Client: The target is a y4mF family transcriptional regulator from Brevibacillus.

Target sequence: MESLTWLDQLEPSNEAEWLVLARKKLGLTQGELSIKTKYSAITISKIENGKSSMTPYFKQQMSVLLKEKEVI

Starting minibinder sequence: PSEAAIEGFTRMLKQLIRLDGFDVDSPEAIARLRAIAEAMLSGDEERAHRIVSKHFNISVPILRMLSRYIIERIRAAQ

Predicted structure:
Amino acid sequence: MESLTWLDQLEPSNEAEWLVLARKKLGLTQGELSIKTKYSAITISKIENGKSSMTPYFKQQMSVLLKEKEVI
Amino acid sequence: PSEAAIEGFTRMLKQLIRLDGFDVDSPEAIARLRAIAEAMLSGDEERAHRIVSKHFNISVPILRMLSRYIIERIRAAQ
Repeated sequence: MESLTWLDQLEPSNEAEWLVLARKKLGLTQGELSIKTKYSAITISKIENGKSSMTPYFKQQMSVLLKEKEVI
Repeated sequence: PSEAAIEGFTRMLKQLIRLDGFDVDSPEAIARLRAIAEAMLSGDEERAHRIVSKHFNISVPILRMLSRYIIERIRAAQ
């Protein structure tokens, strides 16, 4: 992904910002993330817009996905 | 807001929105992206939110993060 290194310079201040940034770093649409995490695309959208909170389980799933991309 | 700031914000929006699979290359898409950038940098967040909600799937929090980042870069350049 030739144009996304600047994403590492953004600093999220809440869960909504964290989730949308994490998803963009993974290169996934909300629908693709929905498939990987078993959360609906609607739920993901609500969290990213600050209208719902993340469960600890969802945050853990995202952390695992981010670690897998960073390794190889 | 300067034209340079609007153009920088627009480029970053284009990269983010392309990740969601939307068209970012048509004249209509570019005009909408510039309108979002101009609205955010001018403090007119309601206008930016309307355009985003009608045409793209980008969240308000990432727009605010991007706005903070661009403003800080402009200040650092002065």

Consultant: Every structure and binding outcome here is a computational prediction, with no assay behind it.

Client: Consider Leu16Lys with Tyr69Pro in the binder. Leu16, in helix 1, rests against the target's Trp6 and Lys24, while Tyr69, in helix 4, touches its Gln9 and Leu10. Does the pair raise, lower, or preserve binding?

Consultant: It lowers predicted binding, so the starting design remains the current lead. No reliable bound arrangement emerges. Proline may disrupt helix 4 while removing an aromatic contact, but its effect can't be separated from lysine's.

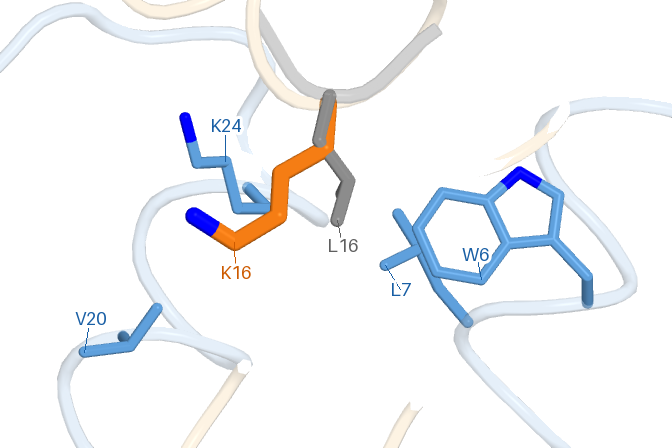
Leu16Lys near target Trp6, Leu7, Val20 and Lys24, with the old side chain gray, the new one orange and target residues blue. The close-ups each come from a single predicted structure, whose polar contacts are dashed; some don't hold up in repeat predictions, and the text doesn't count them.

Client: Suppose the current lead acquires Leu16Arg at that same site, plus Asn57Lys at a loop residue that grazes the target's Gln30. Which direction would binding move?

Consultant: Probably nowhere; the prediction stays about flat, and neither change is kept. Arg16 still meets the target's Trp6 and hydrogen-bonds to its Gln9, while Lys57 finds no lasting partner. The binder shifts and loses other helix 1 contacts with target Leu4 and Trp6, which may offset the new bond.

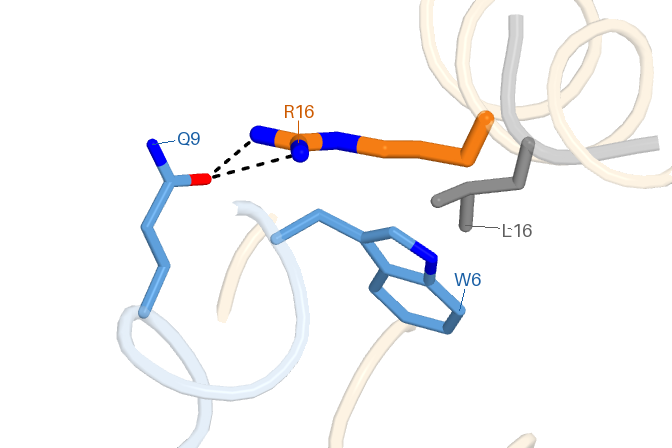
Leu16Arg beside target Trp6 and Gln9, with the old binder overlaid on the new pose.

Client: Met12, in the binder's helix 1, lies against the target's Trp6. Could Met12Arg weaken the interaction?

Consultant: Unlikely; it is predicted to strengthen it greatly, and this variant becomes the current lead. Arg12 keeps that contact, binder Gln15 gains a hydrogen bond to the target's Ser3 backbone, and binder Ile62 reaches its Lys24. Arginine can lay its charged group against an aromatic ring, and the target's N-terminal stretch is acidic, so either feature might contribute.

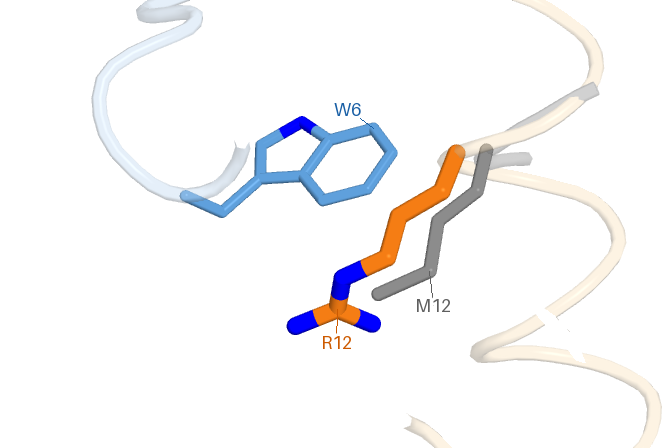
Met12Arg beside target Trp6.

Client: Consider Leu19Pro with Arg68Lys. Leu19, in helix 1, touches the target's Leu4. Arg68, in helix 4, forms a salt bridge with the target's Glu17 and a hydrogen bond to its Glu11 backbone. Does binding rise, fall, or hold?

Consultant: It is predicted to fall, so both are dropped. Pro19 loses steady contact, Lys68 only brushes target Glu11 and Ser13, and binder Leu16 and Asp20 let go of target Lys24 and Arg23, respectively. Proline probably distorts helix 1, and lysine, though positive, may lack arginine's reach and multiple hydrogen-bonding groups.

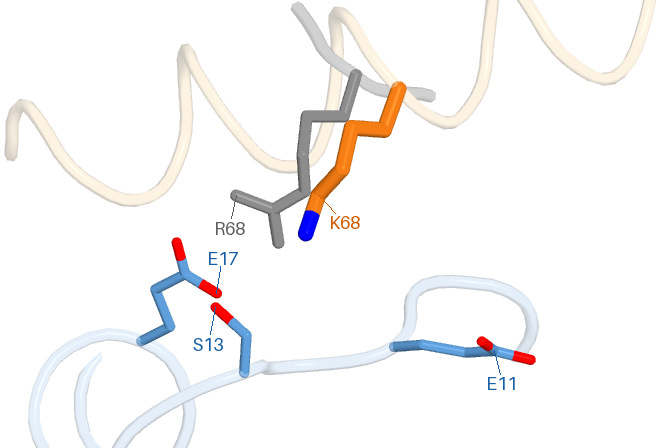
Arg68Lys near target Glu11, Ser13 and Glu17.

Client: The binder's Asp20 forms salt bridges with target Arg23 and Lys24, and Pro61, early in helix 4, nestles among target Ala16, Glu17, Glu48 and Asn49. With Asp20Thr and Pro61Gln, where would binding go?

Consultant: Sharply downward, the predictions say, and the current lead stands. There is no dependable pose to inspect. Threonine lacks the charge for those bridges, and flexible glutamine may fit poorly where a compact ring sits. Either could be responsible.

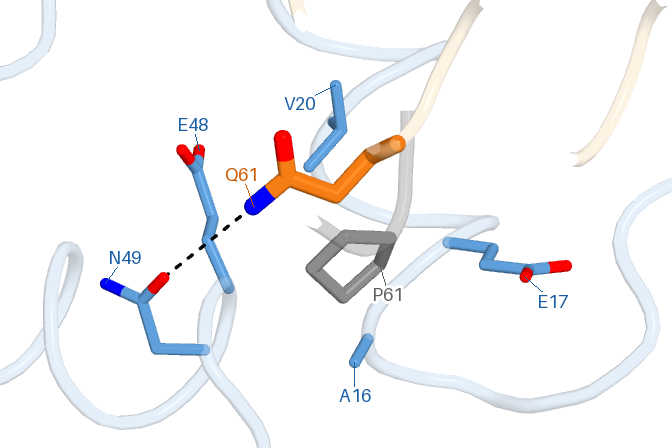
Pro61Gln among target Ala16, Glu17, Val20, Glu48 and Asn49.

Client: In helix 4, Ile62 touches the target's Val20 and Lys24, while Glu72 has no regular partner. Could Ile62Gln with Glu72Arg weaken the interaction?

Consultant: Unlikely; the pair is expected to strengthen it, and both join the current lead. Gln62 stays against target Val20, and Arg72 forms a salt bridge with target Glu11. Binder Arg11 also pairs with target Glu2, though Gln15 loses its bond to target Ser3. Turning a negative charge positive near a glutamate is a plausible benefit, but neither change appears alone.

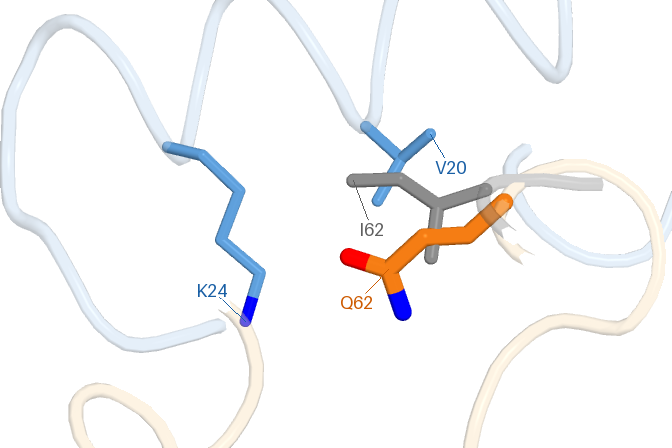
Ile62Gln beside target Val20 and Lys24.

Client: Consider Arg18Asn in helix 1 and Val60Leu in helix 4. The old residues only skim the target's Met1 and Asn49, respectively. Does this raise, lower, or preserve binding?

Consultant: It raises predicted binding, and both changes carry forward. Asn18 has no stable contact, and Leu60 still only skims target Asn49. Binder Ser59 now leans on that asparagine, while Arg11 loses its bridge to target Glu2. These small rearrangements don't clearly explain the gain.

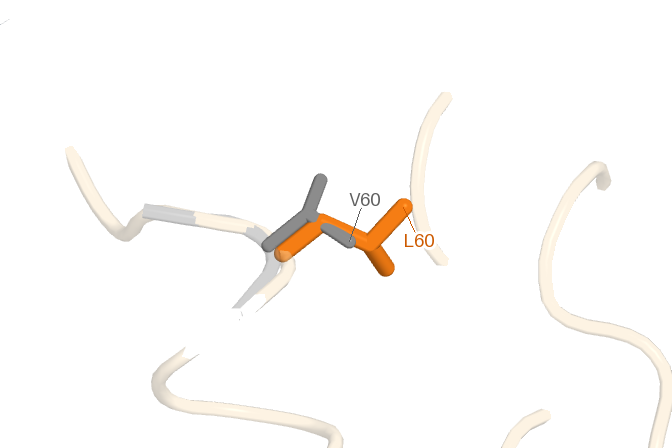
Val60Leu, with no target residue near enough to draw.

Client: Gln15, in helix 1, hydrogen-bonds to the target's Glu2 and Trp6 and lies against its Leu4. If the current lead acquires Gln15Asn, which way would binding move?

Consultant: Far downward in the prediction, so Gln15 stays. Asn15 retains only a glancing contact with target Glu2. The amide group is the same but the side chain is one carbon shorter, which suggests that reach is crucial here.

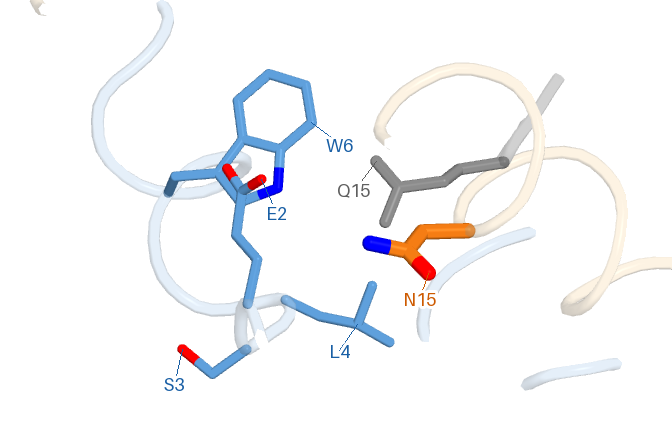
Gln15Asn near target Glu2, Ser3, Leu4 and Trp6.

Client: The binder's Ile58 sits in a loop and just brushes the target's Lys24. Could Ile58Leu weaken the interaction?

Consultant: Yes, it is predicted to weaken it severely, and Ile58 is retained. The variant has no trustworthy placement on the target. So faint a contact doesn't explain the loss; perhaps isoleucine's branching helps shape the loop leading into helix 4.

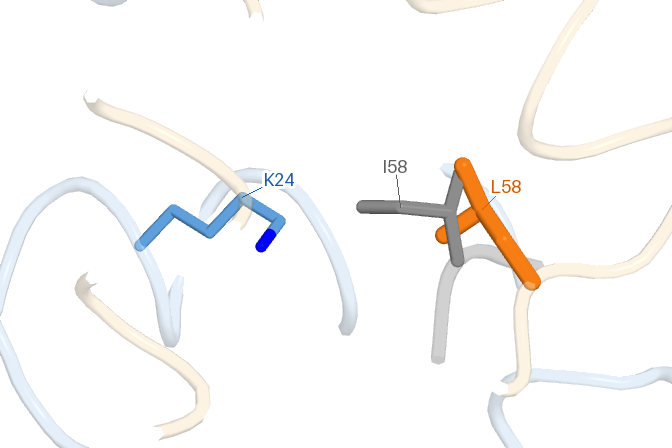
Ile58Leu beside target Lys24.

Client: Consider Leu16Val alone. Leu16 touches the target's Trp6 and Lys24, with a backbone hydrogen bond to the latter. Is binding raised, lowered, or preserved?

Consultant: Lowered, according to the prediction, so the change is set aside. Val16 keeps all those contacts, which leaves the cause unclear. Valine is shorter and less comfortable in a helix, so looser packing or a less stable helix 1 is possible.

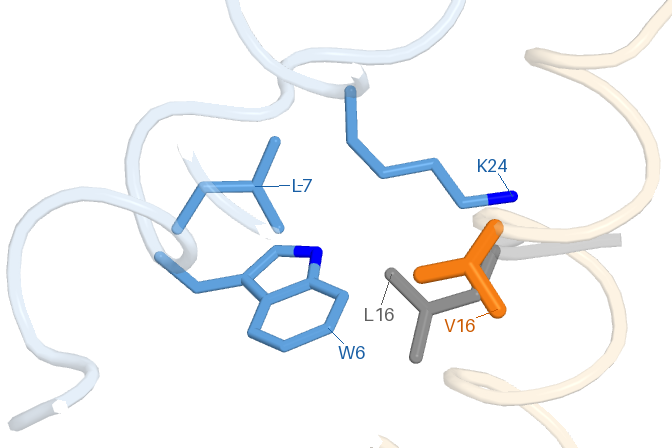
Leu16Val near target Trp6, Leu7 and Lys24.

Client: Imagine Leu16Met at that site together with Arg68Tyr, replacing the arginine that holds the target's Glu17 and Glu11 backbone. Where would binding head?

Consultant: Steeply downward, as modelled, and neither is adopted. No convincing complex emerges. Tyrosine cannot supply the salt bridge, which is a likely cost, though the more flexible methionine may also contribute.

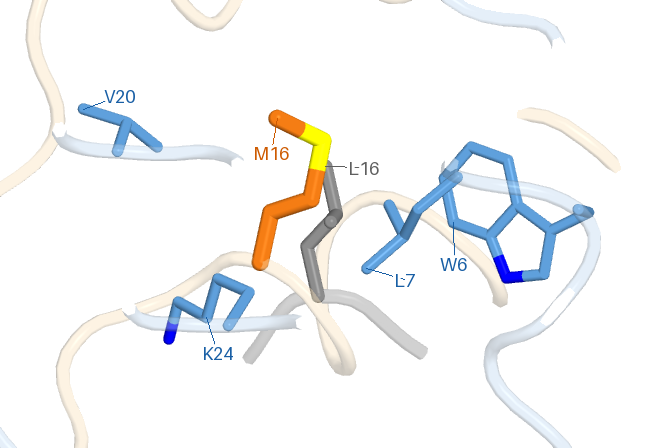
Leu16Met near target Trp6, Leu7, Val20 and Lys24.

Client: In helix 1, Arg11 now has no steady partner, and Arg12 lies on the target's Trp6. Could Arg11Val with Arg12Ser weaken the interaction?

Consultant: Yes, weaker binding is expected, so both arginines stay. Ser12 still touches the tryptophan, and binder Met65 adds a contact with target Glu11. Serine offers the ring less surface, and removing two positive charges may reduce attraction to this acidic region.

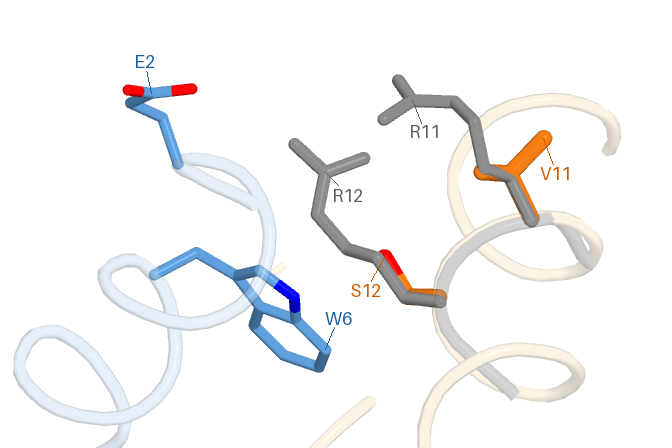
Arg12Ser and Arg11Val near target Glu2 and Trp6.

Client: Consider Arg11Pro, again at that unpartnered position, with Arg73Trp, where helix 4 grazes the target's Gln9. Does binding rise, fall, or hold?

Consultant: Predicted binding falls a long way, leaving the current lead unchanged. The bound arrangement is uncertain, and neither old residue has much contact to lose. Proline may break helix 1, or bulky tryptophan may crowd the edge of the interface.

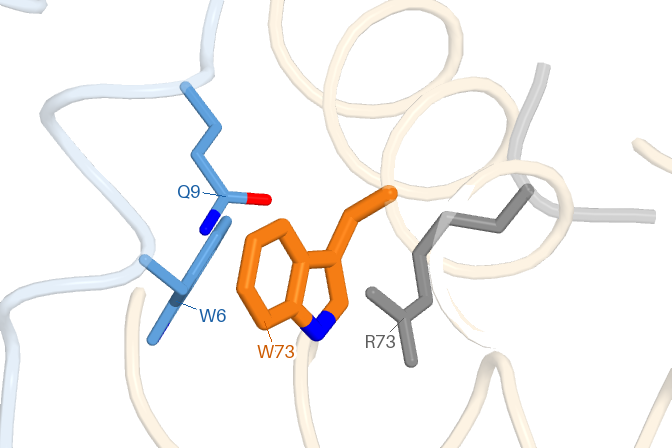
Arg73Trp near target Trp6 and Gln9, with the variant overlaid on the earlier design's pose.

Client: Met65, in helix 4, fits among the target's Leu10, Pro12, Glu17 and Leu21, and binder Arg68 bridges to that same glutamate. With Met65Leu and Arg68Val, which direction would binding move?

Consultant: Strongly downward in the prediction, so neither is kept. Leu65 misses target Pro12 while keeping the other three contacts, and Val68 has no lasting hold. The lost salt bridge and the reduced nonpolar packing could both matter.

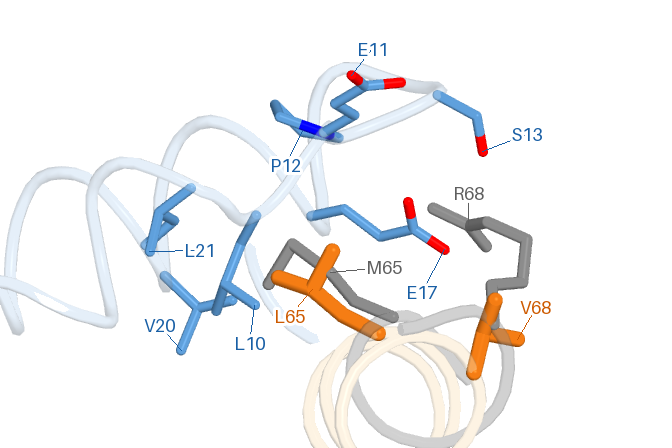
Met65Leu and Arg68Val near target Leu10, Glu11, Pro12, Glu17 and Leu21.

Client: The binder's Arg12 touches target Trp6, and its Leu19 touches target Leu4 and Lys24. Could Arg12Asp with Leu19Trp weaken the interaction?

Consultant: Yes, a large loss is predicted, and the variant is discarded. Without a reliable pose, the reasons are tentative: aspartate brings negative charge toward an acidic stretch, and tryptophan may be too large for leucine's place.

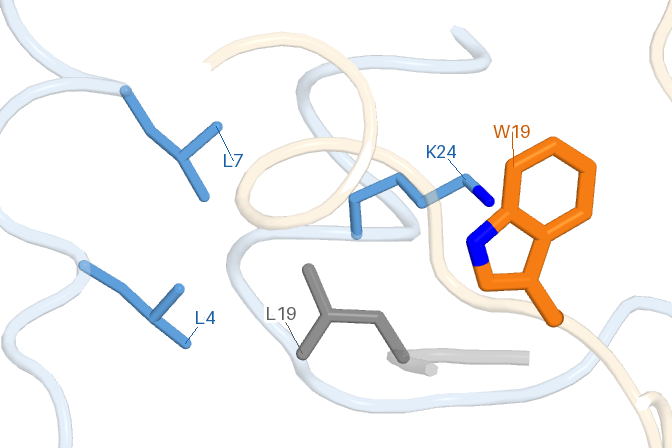
Leu19Trp near target Leu4, Leu7 and Lys24, with the variant overlaid on the earlier design's pose.

Client: Consider Arg12Leu with Arg68Phe, replacing the arginines that meet the target's Trp6 and Glu17. Does that raise, lower, or preserve binding?

Consultant: It greatly lowers computed binding, so the current lead holds. The complex can't be modelled with confidence. Both replacements offer nonpolar bulk without charge, which suggests that bulk alone is insufficient at one or both sites.

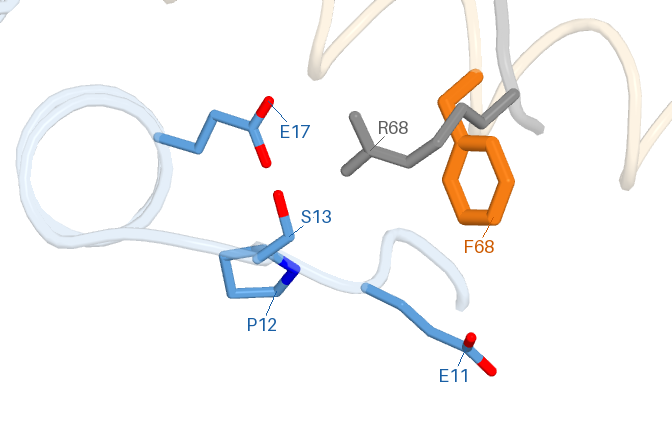
Arg68Phe near target Glu11, Pro12, Ser13 and Glu17, with the variant overlaid on the earlier design's pose.

Client: Suppose the current lead takes Leu19Phe and Ile70Met. Leu19 rests on the target's Leu4 and Lys24, while Ile70, in helix 4, has no consistent target contact. Where would binding go?

Consultant: Far downward, by prediction, and both are rejected. Phe19 keeps those partners and adds target Gly27, while Met70 remains unengaged. The contacts don't account for the drop. The ring might fit awkwardly, or methionine might disturb the binder's own packing.

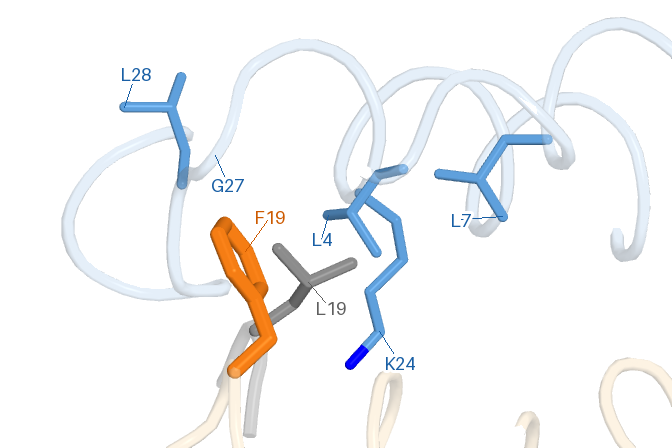
Leu19Phe near target Leu4, Leu7, Lys24, Gly27 and Leu28.

Client: The binder's loop residue Ser59 hydrogen-bonds to the target's Glu48 backbone and touches its Asn49. Binder Arg72 engages the target's Glu11 and Gln9 backbone. Could Ser59Lys with Arg72Pro weaken the interaction?

Consultant: Yes, it is expected to be much weaker, so neither carries forward. Lys59 still touches target Asn49 but loses the hydrogen bond, Pro72 disengages, and binder Pro61 slips off target Ala16 and Asn49. Losing polar anchors at both ends of this contact strip probably hurts, and proline may also bend helix 4.

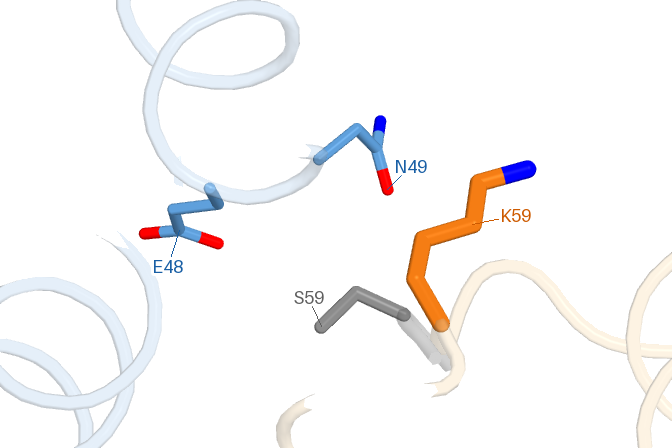
Ser59Lys beside target Glu48 and Asn49.

Client: Consider Met65Val alone, replacing the methionine that spans the target's Leu10, Pro12, Glu17 and Leu21. Does binding rise, fall, or hold?

Consultant: It is predicted to fall, so Met65 stays. Val65 reaches only target Glu17 and Leu21, although binder Pro61 gains a contact with that glutamate. Valine is probably too short to cover the whole patch.

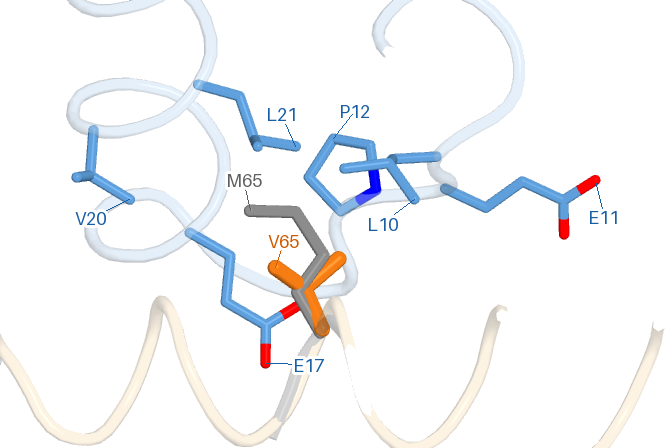
Met65Val near target Leu10, Pro12, Glu17 and Leu21.

Client: Which design ranks best overall?

Consultant: The one carrying Met12Arg, Arg18Asn, Val60Leu, Ile62Gln and Glu72Arg. Its predicted binding is far better than the starting design's, and its interface is modelled with confidence.

Final sequence: PSEAAIEGFTRRLKQLINLDGFDVDSPEAIARLRAIAEAMLSGDEERAHRIVSKHFNISLPQLRMLSRYIIRRIRAAQ

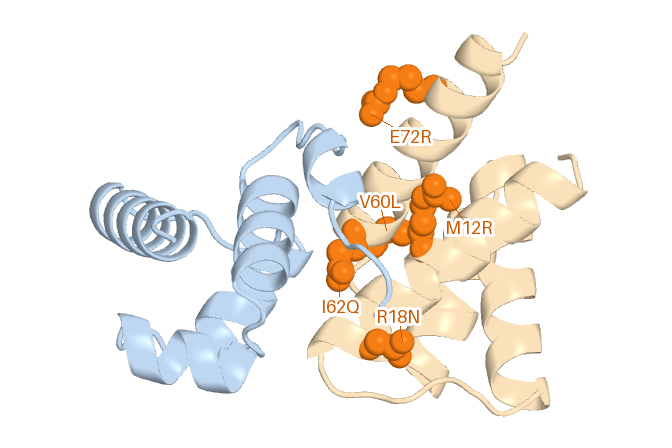
The whole final complex, with the target pale blue, the binder pale orange and side chains that differ from the start as orange spheres.

Client: What does this target want from a binder?

Consultant: The predictions favor two helices that combine nonpolar packing with long polar side chains. On helix 1, they favor arginine at 12 and leucine at 16 against the target's Trp6, glutamine at 15 to reach its Glu2 and Trp6, and leucine at 19 against its Leu4 and Lys24. An acidic residue at 20 complements the target's Arg23 and Lys24.

In the loop, they favor isoleucine at 58 and a small hydrogen-bonding serine at 59. On helix 4, compact Pro61 meets target Ala16 and Asn49, Gln62 meets target Val20 and Lys24, and long, flexible Met65 spans the patch around target Leu10 and Leu21. Binder Leu66 and Tyr69 add nonpolar cover for target Trp6, while arginines at 68 and 72 pair with the target's Glu17 and Glu11.

Single changes give the clearest guidance: keep Arg12 and Ile58, and avoid shortening the side chains at 15, 16 and 65. The predictions also disfavor new prolines in the helices, aromatic bulk at 19 and replacing Arg68, though those cautions rest on paired changes and are less certain.